Designing a minibinder against ribosomal RNA small subunit methyltransferase G

The surface this binder covers is mostly helical. It lies near the N-terminus of ribosomal RNA small subunit methyltransferase G from Mycoplasmatota, where hydrophobic side chains sit among charged and polar ones, bordered by a stretch of strand and loop from much later in the chain.

Target sequence: MDNNKLFKYANLVFEYNQKKNITGFKTLDEIIEQGINDSIISFDQSQYINIDFGNKYIADIGAGAGFPSLPSLIKNNNFNLTIIEGMQSRCDFLNSVKNELSIDKLRIINSRAEKTKNLSNTFDIVCARAVSSIKNMFMLCHHLLKPGGLFYLLKGRNYQSEIEEFFSIFPEQKENIQVHEYKNVNNEMSYIVLIRKNTKTPSNWPLSWKIIQNF

The starting binder, 73 residues long: MSDDPISADRAEQLRLYIERLGAPAEEVAGTVETSSGRTIREELRDGTLLRKDAELFRAWFRAQQRMLERRAR

At the outset, the binder's fourth helix lies across the target's Phe7, Leu28 and Ile32, while a binder loop meets the target's Asn4, Phe7 and Lys8. Each round makes one mutation in the working design, the best binder so far. All structures and changes in binding described here are computational predictions, not experimental observations.

1. What does R70L, near the end of the binder's fourth helix, do? Result: It is predicted to be harmless but no improvement, so the working design stays as it is. Arg70 only grazes the target's Val185 and Asn187, while leucine rests against Asn187. Elsewhere, binder Lys52 loses its salt bridge to target Glu15, and the changes appear either minor or offsetting.

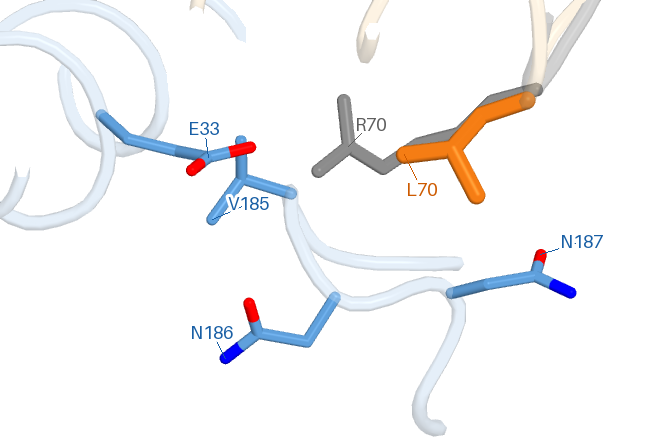
R70L beside target Glu33, Val185, Asn186 and Asn187, with the old side chain gray, the new one orange and target residues blue. Only one of the repeated predictions is pictured each time, with dashes for its possible hydrogen bonds; the text counts only contacts that most of the models share.

2. How does L56E, earlier in the same helix, fare? Result: It ranks far worse and is dropped. Leu56 lies against the target's Phe7, Asn11 and Leu28, and with glutamate there the binder has no reliable predicted placement. The likely cost is burying a charge on a largely hydrophobic patch.

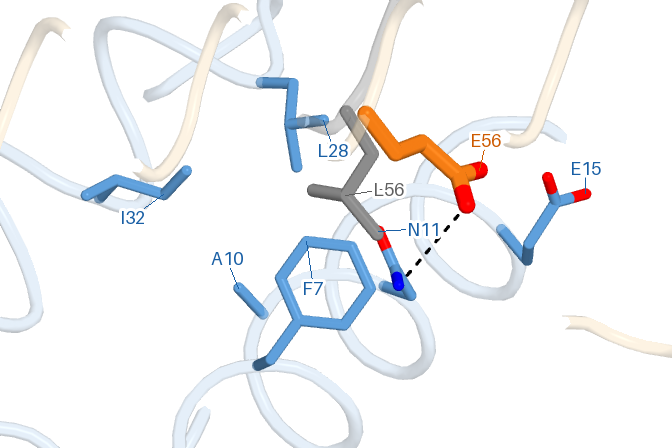
L56E with target Phe7, Ala10, Asn11, Glu15, Leu28 and Ile32.

3. What comes of F57Y, which adds a hydroxyl to the next residue along? Result: It is expected to enhance affinity and joins the working design. Either ring only brushes target Phe7, so direct contact does not explain the gain. Elsewhere, binder Val28 meets Phe7, binder Gln64 hydrogen-bonds to target Asn37, and binder Arg66 gains a salt bridge to target Asp29 while packing less against target Glu33. Binder Lys52 loses its bridge. The binder may be settling a little differently.

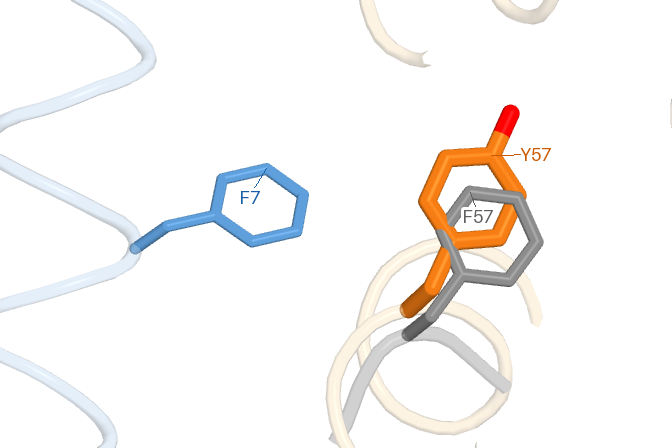
F57Y next to target Phe7.

4. Does A72D, at the tip of the fourth helix, matter? Result: The mutant ranks worse, and alanine stays. Neither residue touches the target steadily, so any effect seems indirect. The contacts gained in round 3 disappear, and apparently neither the restored Lys52 bridge nor hydrogen bonds from binder Arg70 to the backbone of target Lys183 and Asn184 compensate.

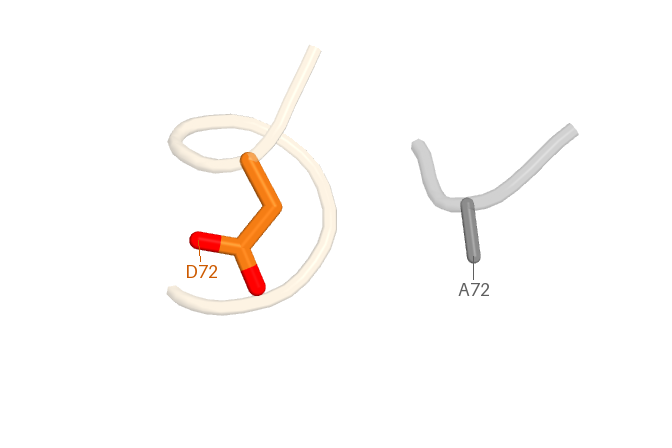
A72D, with the old binder laid onto the new pose and no target residue close enough to draw.

5. What about R10M, in the binder's first helix? Result: This mutation is predicted to be harmful and is not kept. The position makes no lasting target contact before or after. Binder Gln64 loses its hydrogen bond to target Asn37, but the contacts do not reveal why.

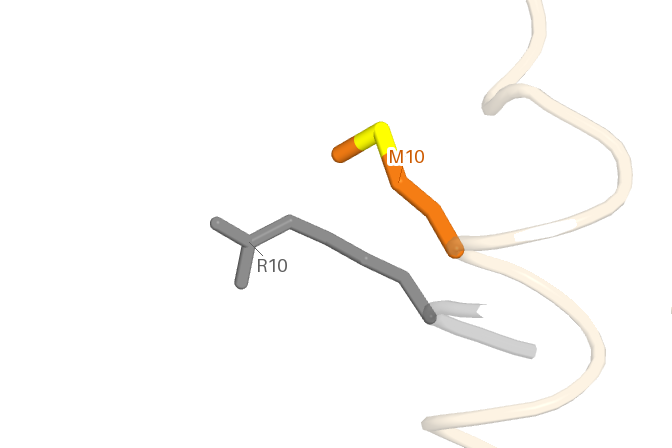
R10M, with no target residue near enough to show.

6. What happens when R66K exchanges one positive residue for another in the fourth helix? Result: The swap is predicted to be tolerated, ranking about level, and the working design keeps arginine. Arg66 forms salt bridges with the target's Asp29 and Glu33, whereas lysine scarcely reaches Glu33. A positive charge near this acidic patch may be enough without close pairing.

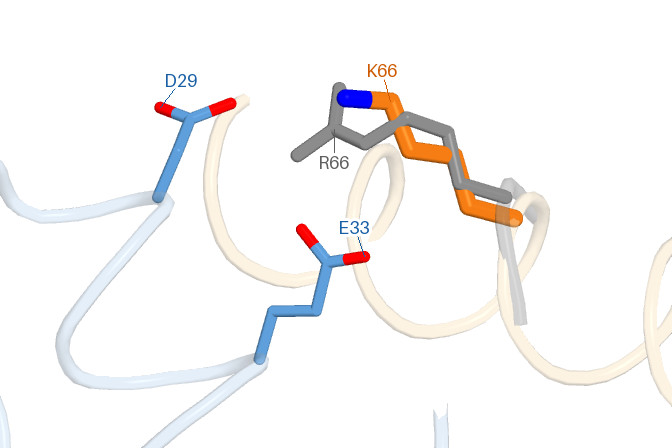
R66K with target Asp29 and Glu33.

7. How does E33R, a charge reversal in the binder's loop, turn out? Result: It is expected to reduce affinity sharply and is discarded. Binder Glu33 pairs with target Lys8 and rests on target Asn4. Arginine keeps only the backbone hydrogen bond to Asn4, and probably repels Lys8. The contacts gained in round 3 are lost too.

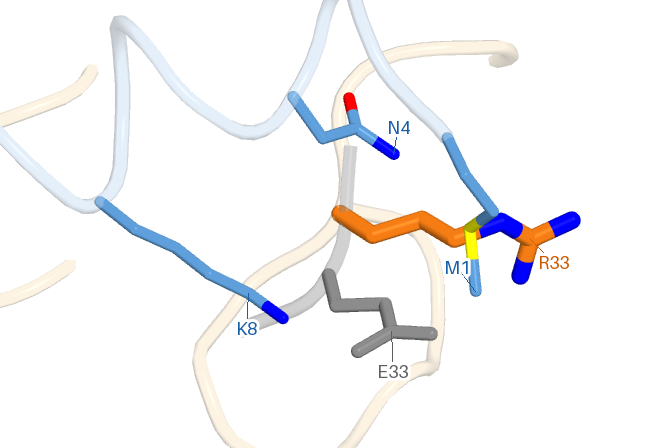
E33R with target Met1, Asn4 and Lys8.

8. What follows from A63K, midway along the fourth helix? Result: It is predicted to be very damaging, so Ala63 remains. The alanine's methyl group fits against the target's Ile32 and Glu33, and the lysine mutant yields no dependable complex. There is probably too little room for a long side chain, even with acidic target residues nearby.

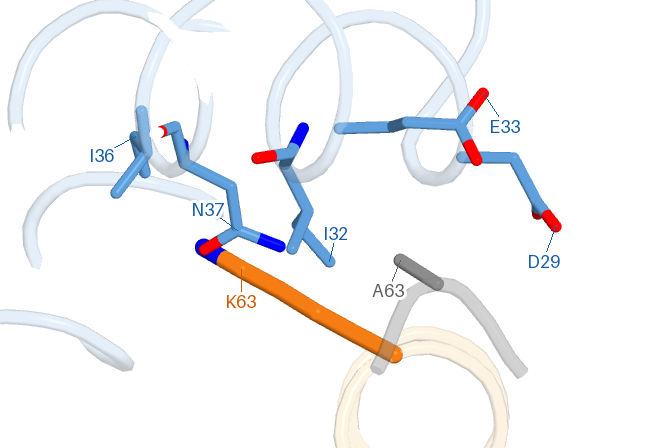
A63K laid onto the earlier design's pose, with target Asp29, Ile32, Glu33, Ile36 and Asn37.

9. And R62M, one residue earlier? Result: The design ranks worse and is set aside. Arg62 makes a salt bridge to target Asp29, while uncharged methionine finds no steady partner. Losing that pairing plausibly explains the drop, though other contacts also go, including that of binder Ala59 with target Leu28.

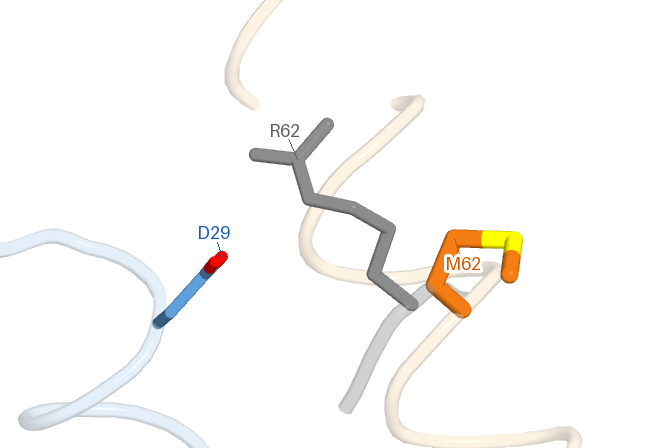
R62M beside target Asp29.

10. What does R66N, placing a short neutral residue in the fourth helix, change? Result: It is expected to reduce affinity and is not adopted. A hydrogen bond to target Glu33 replaces the salt bridges to Asp29 and Glu33. Since lysine is tolerated here without those bridges, the missing ingredient may be positive charge or length.

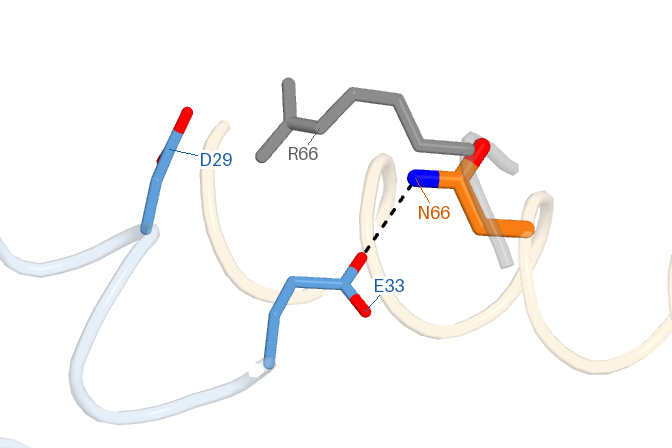
R66N with target Asp29 and Glu33.

11. How does the fourth helix respond to a negative charge, with A63E? Result: This mutant ranks far worse and is rejected. Alanine's close fit to the target's Ile32 and Glu33 gives way to a binder that cannot be placed with confidence. Acidic neighbours might repel glutamate, but lysine fares badly too, so size is the simpler explanation.

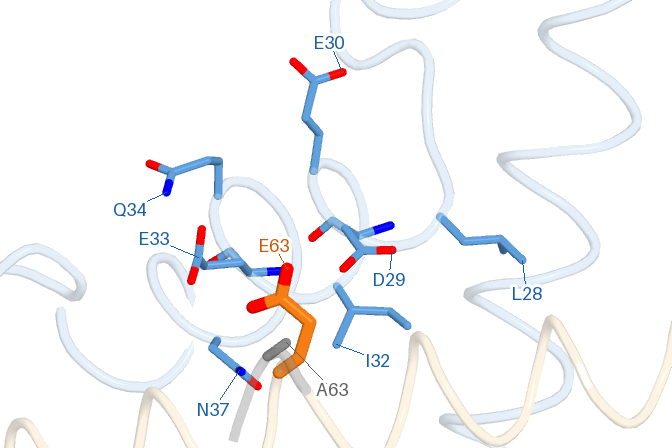
A63E laid onto the earlier design's pose, among target residues including Asp29, Ile32, Glu33 and Asn37.

12. What is the effect of W60I, also in the fourth helix? Result: It is predicted to be severely harmful, and tryptophan stays. Trp60 spans the target's Leu6, Phe7 and Ile32, whereas isoleucine leaves the binding arrangement uncertain. Hydrophobicity alone seems insufficient, as a small branched side chain cannot cover what a broad, flat ring does.

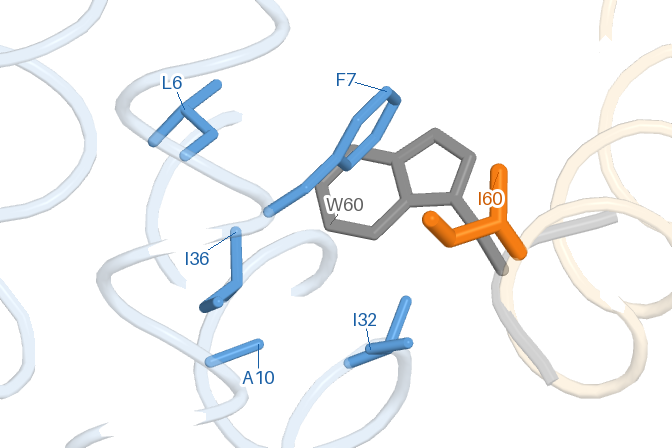
W60I with target Leu6, Phe7, Ala10, Ile32 and Ile36.

13. Where does A59Q, just before that tryptophan, lead? Result: A large reduction in affinity is expected, and the mutation is dropped. Ala59 sits snugly on target Leu28, while glutamine only skims the target's Leu28, Asp29 and Ile32. The salt bridges from binder Glu33 to target Lys8 and binder Arg62 to target Asp29 also break, suggesting that the longer side chain nudges the binder out of position.

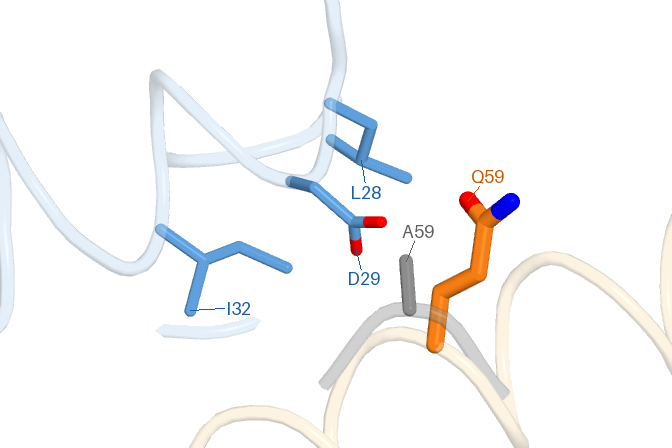
A59Q with target Leu28, Asp29 and Ile32.

14. How does M67Y, adding a ring late in the fourth helix, rank? Result: It ranks worse, leaving methionine in place. Met67 contacts the target's Asn37 and Val185, but tyrosine lies on target Ile41 instead, and binder Arg70 lets go of target Asn186. Flexible methionine may follow this edge of the site better than a rigid ring.

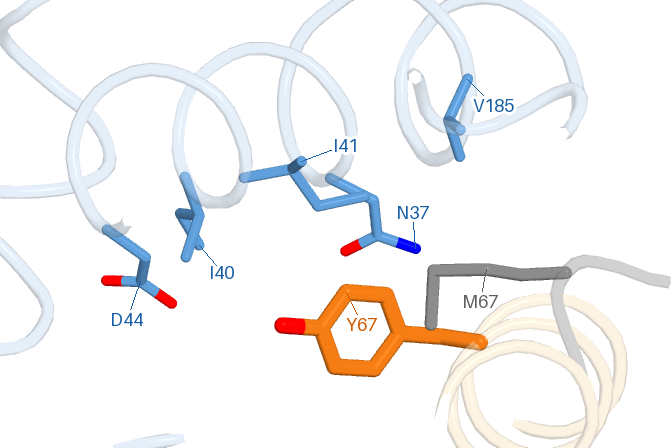
M67Y with target Asn37, Ile40, Ile41, Asp44 and Val185.

15. What does V32E do in the binder's loop? Result: It is predicted to be highly damaging and is not carried forward. Val32 nestles against the target's Asn3 and Phe7, and no trustworthy pose emerges with glutamate. As in round 2, a charge seems a poor neighbour for that aromatic ring.

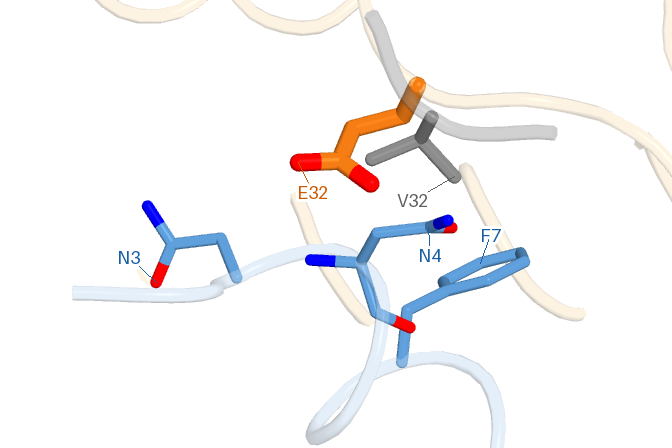
V32E with target Asn3, Asn4 and Phe7.

16. What if Q64L makes a polar position in the fourth helix hydrophobic? Result: The mutant ranks far worse, so glutamine is retained. Gln64 hydrogen-bonds to target Asn37, and the leucine version has no clear placement. Leucine cannot supply that bond and may leave the target's amide without a partner.

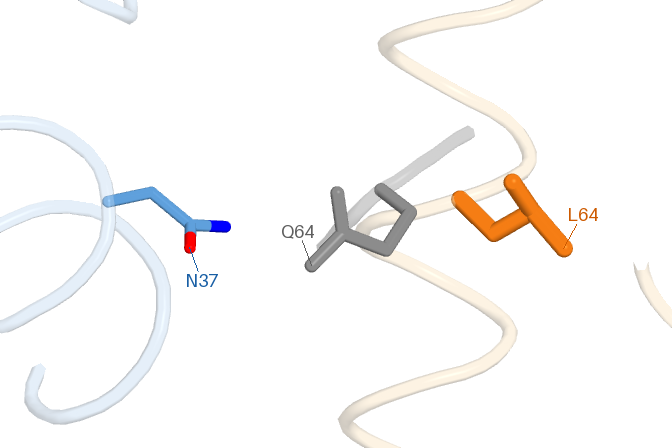
Q64L beside target Asn37.

17. What happens when L56G removes a side chain from the fourth helix? Result: This is expected to reduce affinity greatly, and Leu56 stays. Without leucine against the target's Phe7, Asn11 and Leu28, the complex is no longer confidently predicted. Glycine may also loosen the helix, but together with L56E the outcome points to a need for hydrophobic bulk.

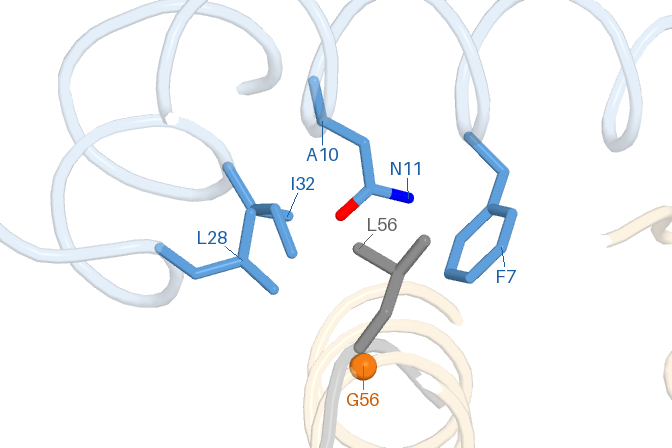
L56G with target Phe7, Ala10, Asn11, Leu28 and Ile32.

18. How does I40Y, in the binder's third helix, fare? Result: It is predicted to be advantageous and enters the working design. Binder Ile40 touches target Phe7 in the starting complex but has no steady contact by this stage. Tyrosine reaches Phe7, and binder Ala59 gains contact with target Asp29. The longer aromatic side chain probably helps cover the target's ring.

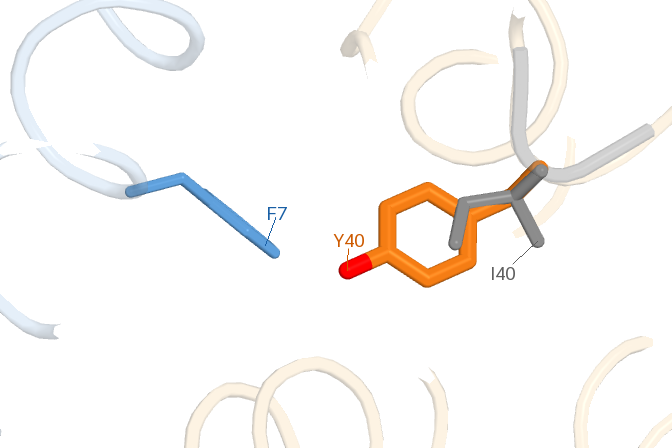
I40Y next to target Phe7.

The best design overall carries F57Y and I40Y. It ranks far better than the start, and its interface is predicted with confidence.

Final sequence: MSDDPISADRAEQLRLYIERLGAPAEEVAGTVETSSGRTYREELRDGTLLRKDAELYRAWFRAQQRMLERRAR

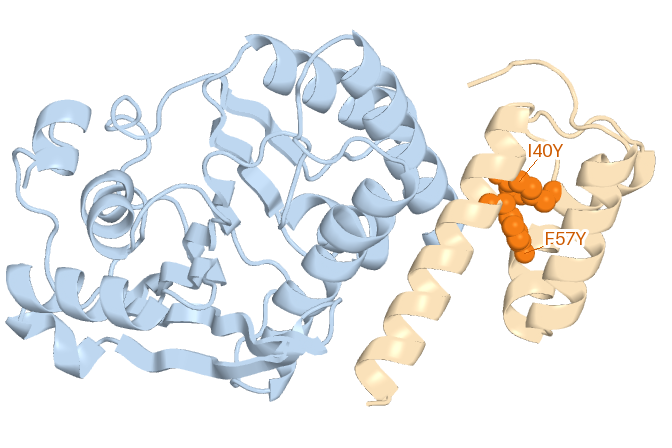
The whole final complex, with the target pale blue, the binder pale orange and the side chains from F57Y and I40Y as orange spheres.

What does this target want from a binder? Above all, the predictions favor hydrophobic cover for its Phe7, Leu28 and Ile32. The binder's Val28, Val32, Tyr40, Leu56 and Trp60 gather around Phe7, with Leu56 extending to Leu28 and the broad Trp60 ring to Ile32. Small alanines suit binder positions 59 and 63, where the helix runs close to the target. Tyrosine is preferred to phenylalanine at binder position 57, apparently for indirect reasons.

Around that core, the predictions favor matched polar partners: binder Glu33 for target Lys8, binder Arg62 for target Asp29, binder Gln64 for target Asn37, and arginine or lysine at binder position 66 near the acidic patch. At the edge, binder position 67 does better with methionine than tyrosine. Position 70 accepts leucine in the starting design, although in the final one its arginine engages the target's Glu33, Asn186 and Asn187.

The predictions disfavor negative charge against target Phe7, smaller residues at binder positions 56 and 60, longer ones at 59 and 63, and the removal of complementary charges or the amide at 64. Even binder positions with no steady target contact, such as 10 and 72, cannot be assumed free to change.